Q: How can a nanobody grip a surface that mixes lysines and arginines with an acidic side chain, hydrophobic patches and exposed backbone? That is the problem posed by this site on bacteriocin-protection protein.

The target sequence is: MEIGKTIWFKSRKDFRKWLQKNNNRKEYLWLGFYKRHIKKTGILYPEAVEEALCFGWIDGILKRIDDQKHVIRFSPRRPKSVWSPHNINRVKKLIKQKKMRKASRQIIPQPILKKLEK

The starting nanobody is: QVQLVETGGGLVQAGGSLRLSCAASGRDSDFMLSAWFRQAPGTEREFVALITLDEGTSYADSVKGRFVISRDNDKNMAYLQMNSLKSEDTAIYYCGAATRTFNGDSTPEDRFQYWGQGTQVTVSS

Computed backbone of the complex, before any changes:
Amino acid sequence: MEIGKTIWFKSRKDFRKWLQKNNNRKEYLWLGFYKRHIKKTGILYPEAVEEALCFGWIDGILKRIDDQKHVIRFSPRRPKSVWSPHNINRVKKLIKQKKMRKASRQIIPQPILKKLEK
Amino acid sequence: QVQLVETGGGLVQAGGSLRLSCAASGRDSDFMLSAWFRQAPGTEREFVALITLDEGTSYADSVKGRFVISRDNDKNMAYLQMNSLKSEDTAIYYCGAATRTFNGDSTPEDRFQYWGQGTQVTVSS
């Protein structure tokens, strides 16, 4: 899979704004990240995953650019995608913080909804 | 081309500890997933532990509380700290890696694109 146009967000707020406008109009986005040993400002990978989950999006493929940078493809979660325990815990937190959109909660499979009750 | 090399295996008495390392080299050595699997003679390869890019972890029930997976993304290293070892932990341990997350209902083993050659861990009673 070829890398598409990459966006390097300065903050999680900027990525959330992009998702608000684009989450149901675009099929994917490549996000640029600096590796941890490169001390540059910008969105952090955990922040991006949390914002994506709020809109029913998920990270997928990582591609290395060079020793300093890589890009990760984000796209809408497919109905049969596997839910990791880590992402279940993230969604619990985001629901408690009232950051999850109603539409994103409605697509959560019933077995996962049951796990979120705890 | 990606190469994974396991080190740190060996012979250890029950109750002891070992630390396995997995070094990744090559052009595509940045991974979304790193994992450890093991295989004893006459058995299928079984899942041991998995760690994601942001350090989320998952463990097989048989090793929970005794094994700890970690990674150092700047050094392209994954580690398995094995404590309170039992004779049933005797196996060849393999590291696996993938540049993608889970996407569907396939088994974790099917999701790994790269595998090391394995390192033997032998726990004597």

A: It has to match charge, shape and hydrogen bonding together. All structures and binding effects here are predicted, and none is measured. Numbering runs sequentially along each chain, without an antibody scheme. Mutations are always in the binder, and each design is built on and compared with the best so far, called the reference.

Q: How do p.Thr99Leu and p.Thr101His, in CDR3, affect the thermodynamic favourability of binding?

A: It is predicted to go down. Leu99 keeps the backbone hydrogen bond to target Leu62 and adds contact with Ile61. His101 hydrogen-bonds to target Tyr45 and Asp59 but gives up threonine's backbone pairing with Gly60, while binder Met32 leaves target Tyr45. These losses may outweigh the gains.

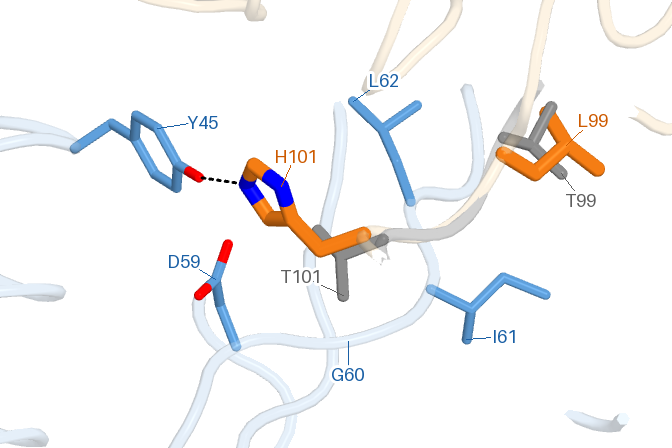
Mutations p.Thr99Leu and p.Thr101His near target Tyr45 and Asp59 to Leu62, with old side chains gray, new ones orange and target residues blue. Dashes in these pictures mark polar contacts in a single prediction; the text counts only contacts that most of the models share.

Q: What do p.Asp30Tyr and p.Leu53Ile do to binding?

A: They weaken predicted binding. In the reference, CDR1's Asp30 forms a salt bridge with target Lys35 and rests against Arg64, while CDR2's Leu53 lies on target Tyr45. The variant cannot be placed reliably, so the lost charge is only a possible cause.

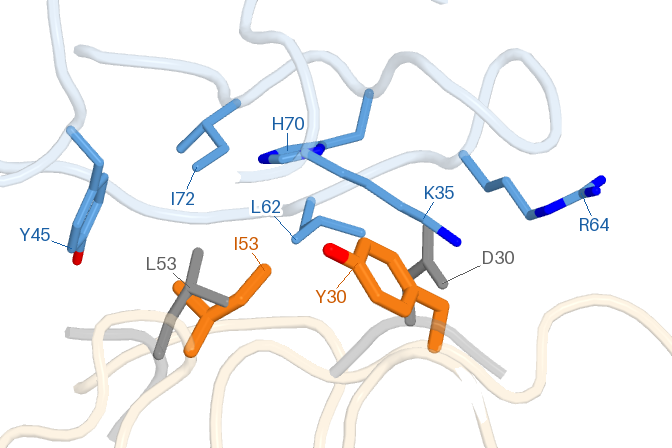
Mutations p.Asp30Tyr and p.Leu53Ile with target Lys35, Tyr45, Leu62 and Arg64.

Q: Is the design with p.Asp30Gly and p.Phe31Trp worse at binding than the reference?

A: Yes, far worse by prediction, with no dependable bound structure. Glycine removes the carboxylate that pairs with target Lys35 and may loosen CDR1. Tryptophan enlarges a side chain that only grazes target Leu62. Their effects cannot be separated.

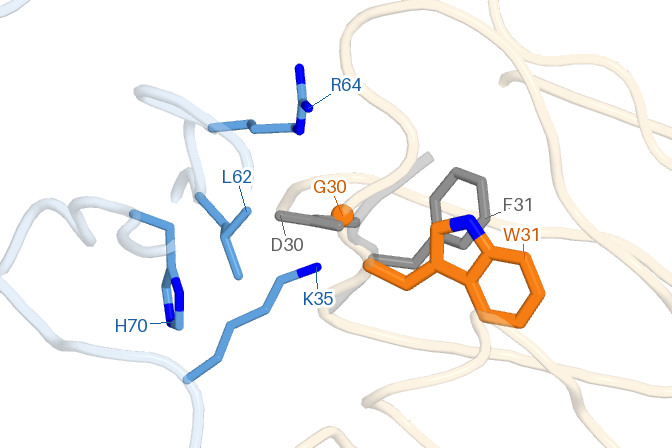
Mutations p.Asp30Gly and p.Phe31Trp with target Lys35, Leu62, Arg64 and His70.

Q: What is the expected outcome of p.Arg27Tyr with p.Asn103Tyr?

A: Probably greatly diminished binding. Binder Arg27 and Asn103 only brush target Arg64 and Arg78, respectively, and the variant's placement is uncertain. Such slight contacts do not explain so large a drop.

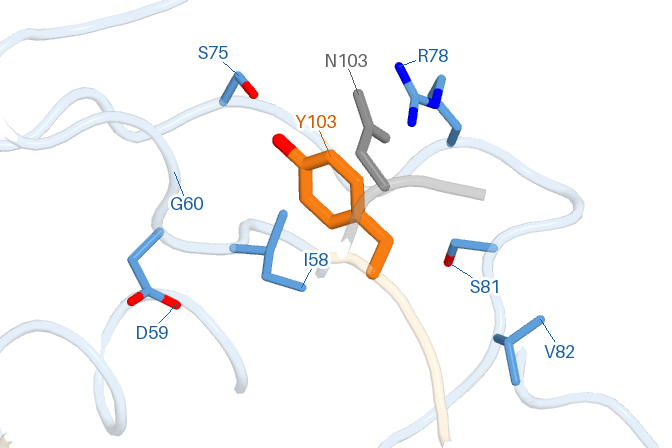
Mutation p.Asn103Tyr with target Ile58, Asp59, Arg78 and Val82.

Q: What do p.Thr101Asn and p.Gly104Leu do to affinity?

A: Nothing meaningful; computed affinity holds steady. Asn101, small and polar like threonine, preserves the backbone pairing with target Gly60 and hydrogen-bonds to Asp59. Leu104, like the glycine, scarcely reaches target Val82. Binder Asp30 gains a salt bridge to target Arg64, but the starting design remains the reference.

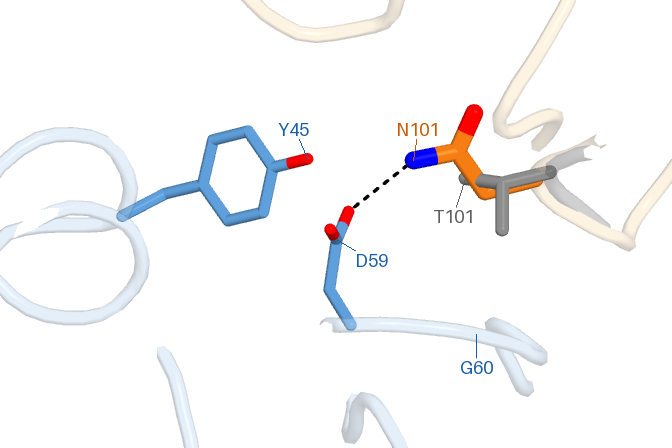
Mutation p.Thr101Asn beside target Tyr45, Asp59 and Gly60.

Q: How does the favourability of binding respond to p.Asp30Tyr with p.Leu53Met?

A: It goes down in the model. Tyr30 lies against target Lys35, Leu62 and His70, and Met53 keeps target Tyr45 while also reaching Leu62. A neutral ring cannot form aspartate's salt bridge, and the added packing apparently fails to compensate.

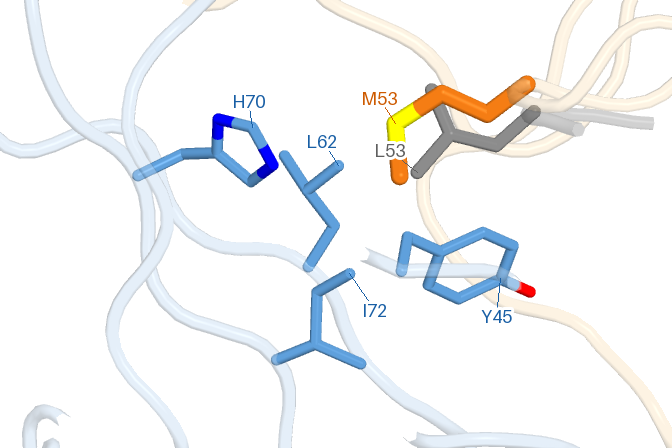
Mutation p.Leu53Met among target Tyr45, Leu62, His70 and Ile72.

Q: What happens to binding with p.Phe31Tyr and p.Asn103Arg?

A: Nothing notable is predicted, so the reference stands. Either ring at binder position 31 just skims target Leu62. Arg103 puts a positive charge near target Arg78, which asparagine hardly contacts, but any repulsion does not show in the outcome.

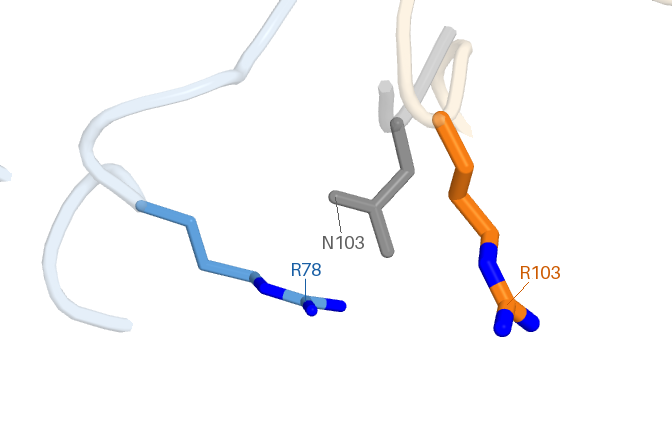
Mutation p.Asn103Arg beside target Arg78.

Q: Does the design with p.Met32Leu and p.Asn103Asp bind worse than the reference?

A: No, it is predicted to bind better and becomes the new reference. Where asparagine only skirts target Arg78, Asp103 forms a salt bridge with target Arg77, nestles against Trp83 and Ser84, and hydrogen-bonds to Ser84 and Asn87. A positive charge flanked by hydrogen-bond donors suits a carboxylate. Leu32 retains target Tyr45 and Leu62, trading Ile72 for Ile61.

Elsewhere, binder Thr101 packs against target Asp59 and Gly60 but loses its hydrogen bond to Asp59, and binder Asp54 and Arg100 release target His86 and Ile61, respectively. The Asp103 network plausibly drives the gain, though neither mutation appears alone.

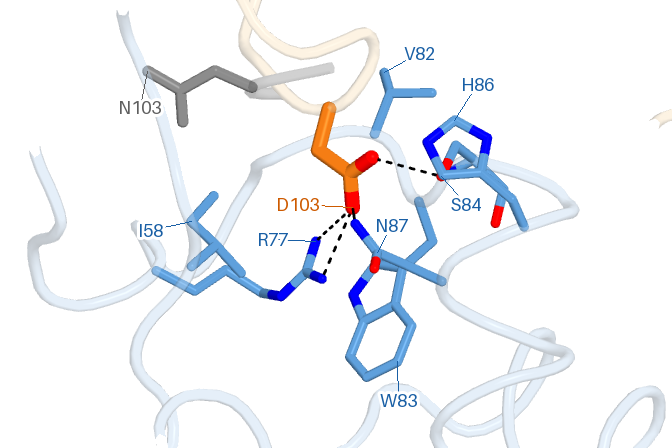
Mutation p.Asn103Asp with target Arg77, Trp83, Ser84 and Asn87, the old binder overlaid on the new pose.

Q: What outcome is expected from p.Leu32Tyr?

A: Probably diminished binding. Tyr32 keeps target Tyr45 and Leu62 and hydrogen-bonds to Asp59, but loses Ile61. Neighbours shift too: binder Asp54 regains target His86 while leaving Pro46. This largely hydrophobic spot may fit leucine better than a bulky polar ring, despite the new hydrogen bond.

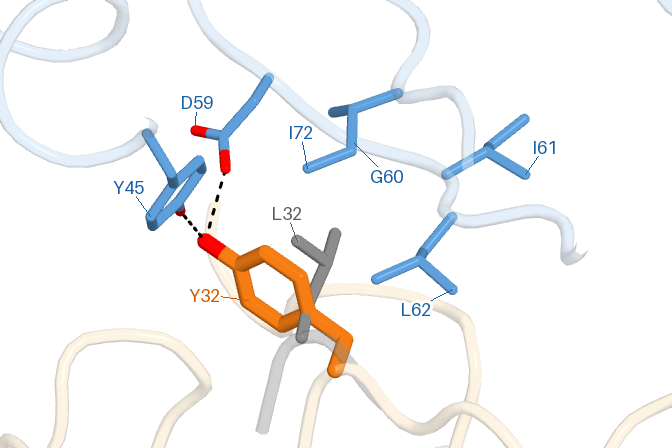
Mutation p.Leu32Tyr among target Tyr45, Asp59, Ile61 and Leu62.

Q: What do p.Asp54Pro and p.Gly104Trp do to affinity?

A: They lower predicted affinity sharply, leaving no trustworthy pose. In the reference, Asp54 sits on target Tyr45 and Pro46 and pairs with Arg90, while Gly104 now shares a backbone hydrogen bond with target Val82. Proline removes the charge and restricts the backbone, and tryptophan may crowd CDR3. Either could be responsible.

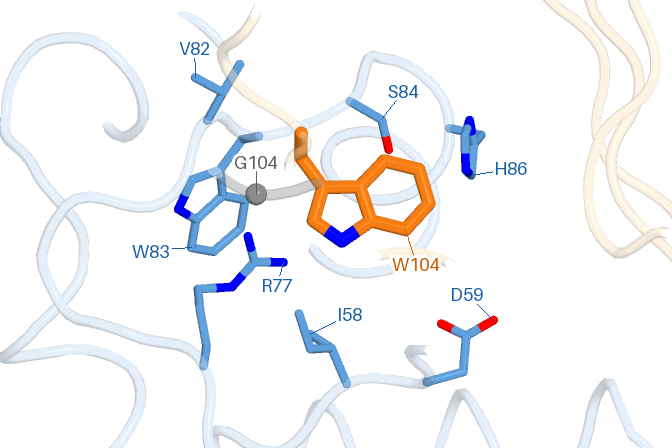
Mutation p.Gly104Trp with target Arg77, Val82 and Trp83, the variant overlaid on the earlier design's pose.

Q: How is the favourability of binding affected by p.Thr101Leu and p.Asp103Glu?

A: It is computed to fall steeply. Leu101 keeps the backbone bond to target Gly60 but loses threonine's packing. Glu103 still reaches target Arg77 and Asn87, yet its hydrogen bonds to Ser84 are missing, as is binder Gly104's bond to target Val82. With charge unchanged, this suggests that side-chain length and shape matter in this loop.

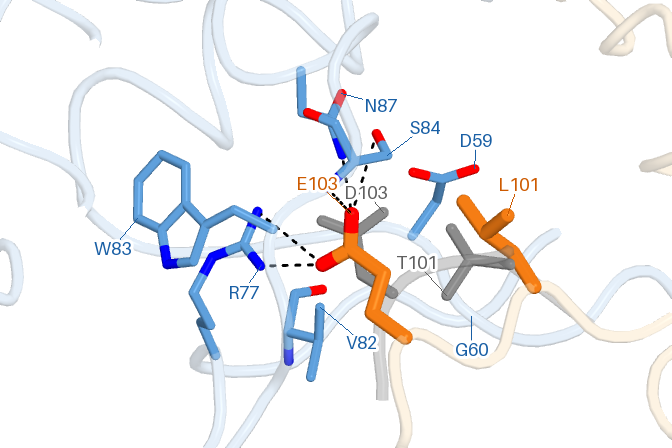
Mutations p.Thr101Leu and p.Asp103Glu with target Gly60, Arg77, Ser84 and Asn87.

Q: What does p.Gly56Tyr do to binding?

A: It strengthens predicted binding, and this design becomes the reference. Glycine at this CDR2 position has no lasting contact, whereas tyrosine rests against target His86. The mutation comes alone, so the gain is its own, probably because the ring covers unused surface without displacing other contacts.

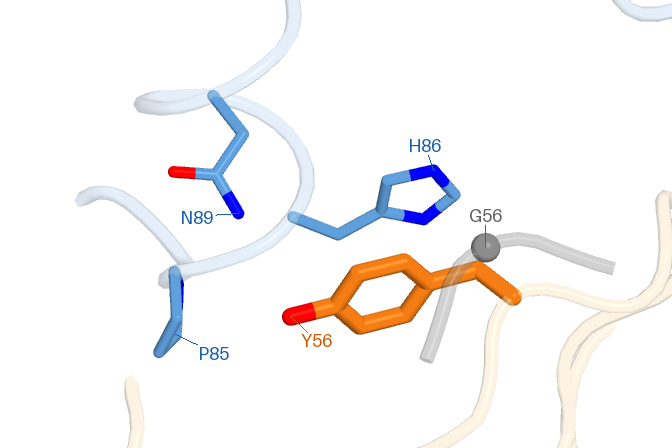
Mutation p.Gly56Tyr beside target Pro85, His86 and Asn89.

Q: Is the design with p.Tyr56Ala and p.Gly104Thr a poorer binder than the reference?

A: Yes, poorer in the prediction. Ala56 barely reaches target His86, consistent with the ring being useful. Thr104 loses glycine's backbone bond to target Val82, and binder Asp30 loses a salt bridge to target Arg64, so the missing ring may be only part of the cost.

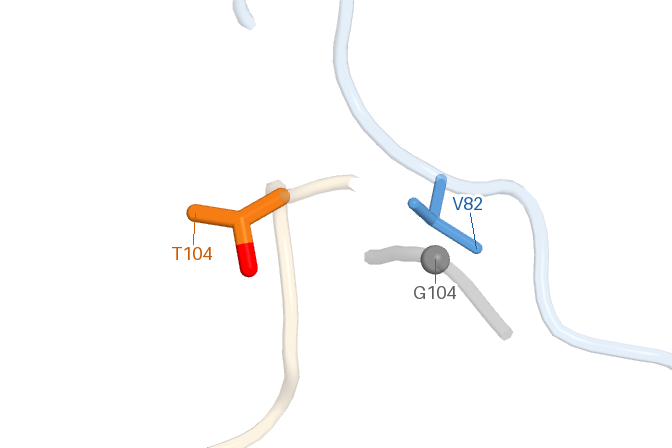
Mutation p.Gly104Thr beside target Val82, the old binder overlaid on the new pose.

Q: What is the expected outcome of p.Asp54Gly?

A: Probably much weaker binding, and the bound arrangement is uncertain. Glycine has no side chain to pair with target Arg90 or cover Tyr45 and Pro46. This single mutation shows that the predictions depend on Asp54, though lost charge, lost packing and added flexibility could all contribute.

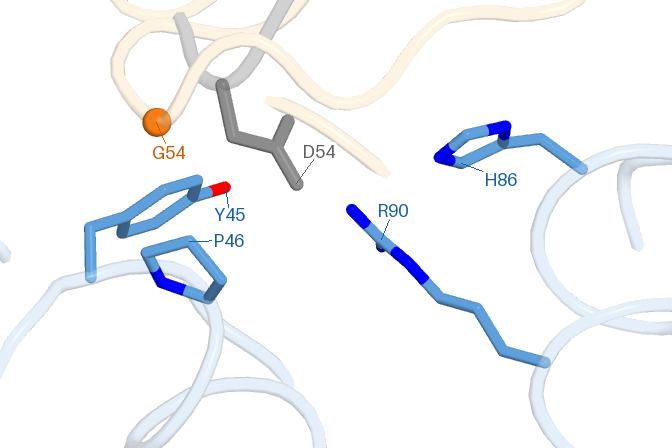
Mutation p.Asp54Gly with target Tyr45, Pro46, His86 and Arg90.

Q: What does combining p.Arg27Met with p.Asp54Gly do to affinity?

A: It greatly lowers modelled affinity, again without a reliable pose. Binder Arg27 lies at the fringe of target Arg64, so methionine might ease repulsion, but any such relief fails to make up for removing Asp54.

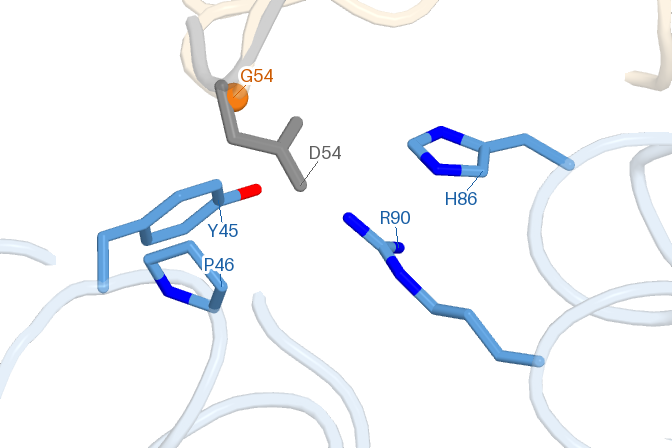
Mutation p.Asp54Gly with target Tyr45, Pro46 and Arg90, the variant overlaid on the earlier design's pose.

Q: How do p.Leu33Tyr and p.Thr99Gln affect the favourability of binding?

A: It is predicted to go up, and both are carried into the reference. Neither leucine nor tyrosine at binder position 33 holds a steady contact, and Gln99 keeps threonine's backbone bond to target Leu62. Elsewhere, binder Asp28 gains a hydrogen bond to the backbone of target Arg64, while binder Leu32 leaves target Ile61. The loops may settle differently, but direct contacts do not explain the gain.

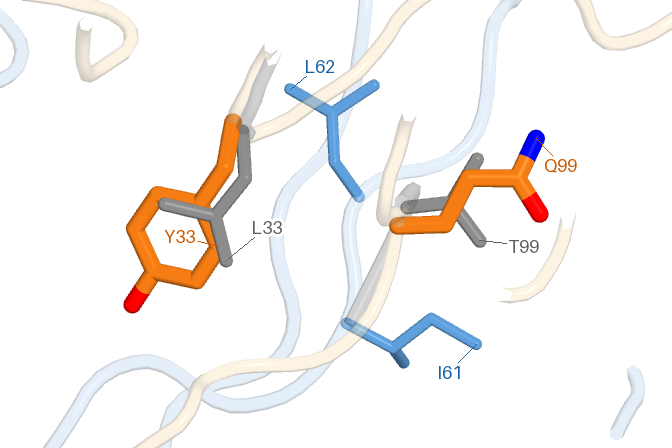
Mutations p.Leu33Tyr and p.Thr99Gln with target Ile61 and Leu62.

Q: What do p.Thr101Asp and p.Asp105Pro do to binding?

A: They weaken it severely in the model. Asp101 keeps the backbone bond to target Gly60 but replaces threonine's packing with a negative charge beside target Asp59. Pro105 forfeits a salt bridge to target Arg78. Binder Asp103 also loses some packing, and Asp28 its hydrogen bond. Added repulsion and lost attraction are both likely causes.

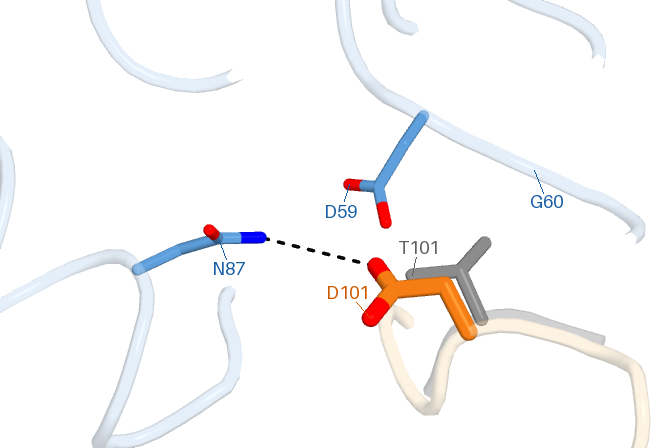
Mutation p.Thr101Asp beside target Asp59, Gly60 and Asn87.

Q: Is the design with p.Asp30Arg and p.Asp54Glu worse at binding than the reference?

A: Yes, it is predicted to be far worse, with no convincing placement. Arg30 puts a positive charge where aspartate pairs with target Lys35 and Arg64, which probably repel it. Glu54 keeps its charge, but its extra length may disturb the fit against target Tyr45, Pro46 and Arg90. The share of each is unknown.

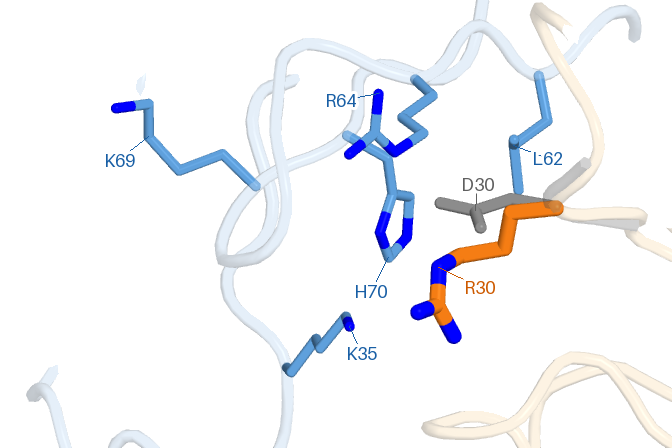
Mutation p.Asp30Arg with target Lys35, Arg64, Lys69 and His70.

Q: Which design is best overall?

A: The one combining p.Met32Leu, p.Leu33Tyr, p.Gly56Tyr, p.Thr99Gln and p.Asn103Asp. Its predicted binding is far better than the starting nanobody's, and its interface is modelled with confidence.

Its sequence is: QVQLVETGGGLVQAGGSLRLSCAASGRDSDFLYSAWFRQAPGTEREFVALITLDEYTSYADSVKGRFVISRDNDKNMAYLQMNSLKSEDTAIYYCGAAQRTFDGDSTPEDRFQYWGQGTQVTVSS

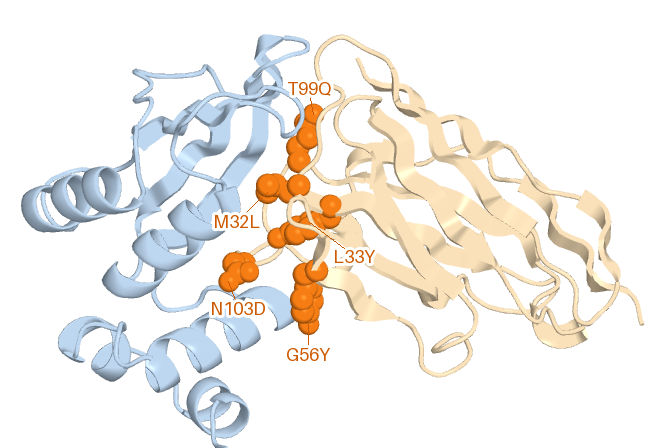
The whole final complex, with the target pale blue, the binder pale orange and side chains that differ from the start as orange spheres.

Q: What does this target want from a binder?

A: The predictions favour well-placed acidic side chains: binder Asp30 facing target Lys35 and Arg64, binder Asp54 facing target Arg90, and binder Asp103 among target Arg77, Ser84 and Asn87. Of these, only Asp54 is isolated by a single mutation. Binder Glu55 and Asp105 add salt bridges to target Arg36 and Arg78, respectively.

They also favour a CDR3 whose backbone at positions 99, 101 and 104 pairs with target Leu62, Gly60 and Val82, with a small neutral polar residue at 101 and, once the Val82 bond forms, glycine at 104. For packing, they favour binder leucines at 32 and 53 against target Tyr45, and tyrosine at 56 against target His86. Binder Tyr33 and Gln99 help as a pair, perhaps indirectly.

The designs predicted to bind less well suggest avoiding the loss of those aspartates, tyrosine at 32, and bulk or negative charge at 101. Even lengthening aspartate to glutamate at 54 or 103 deserves caution, although that evidence comes only from paired mutations.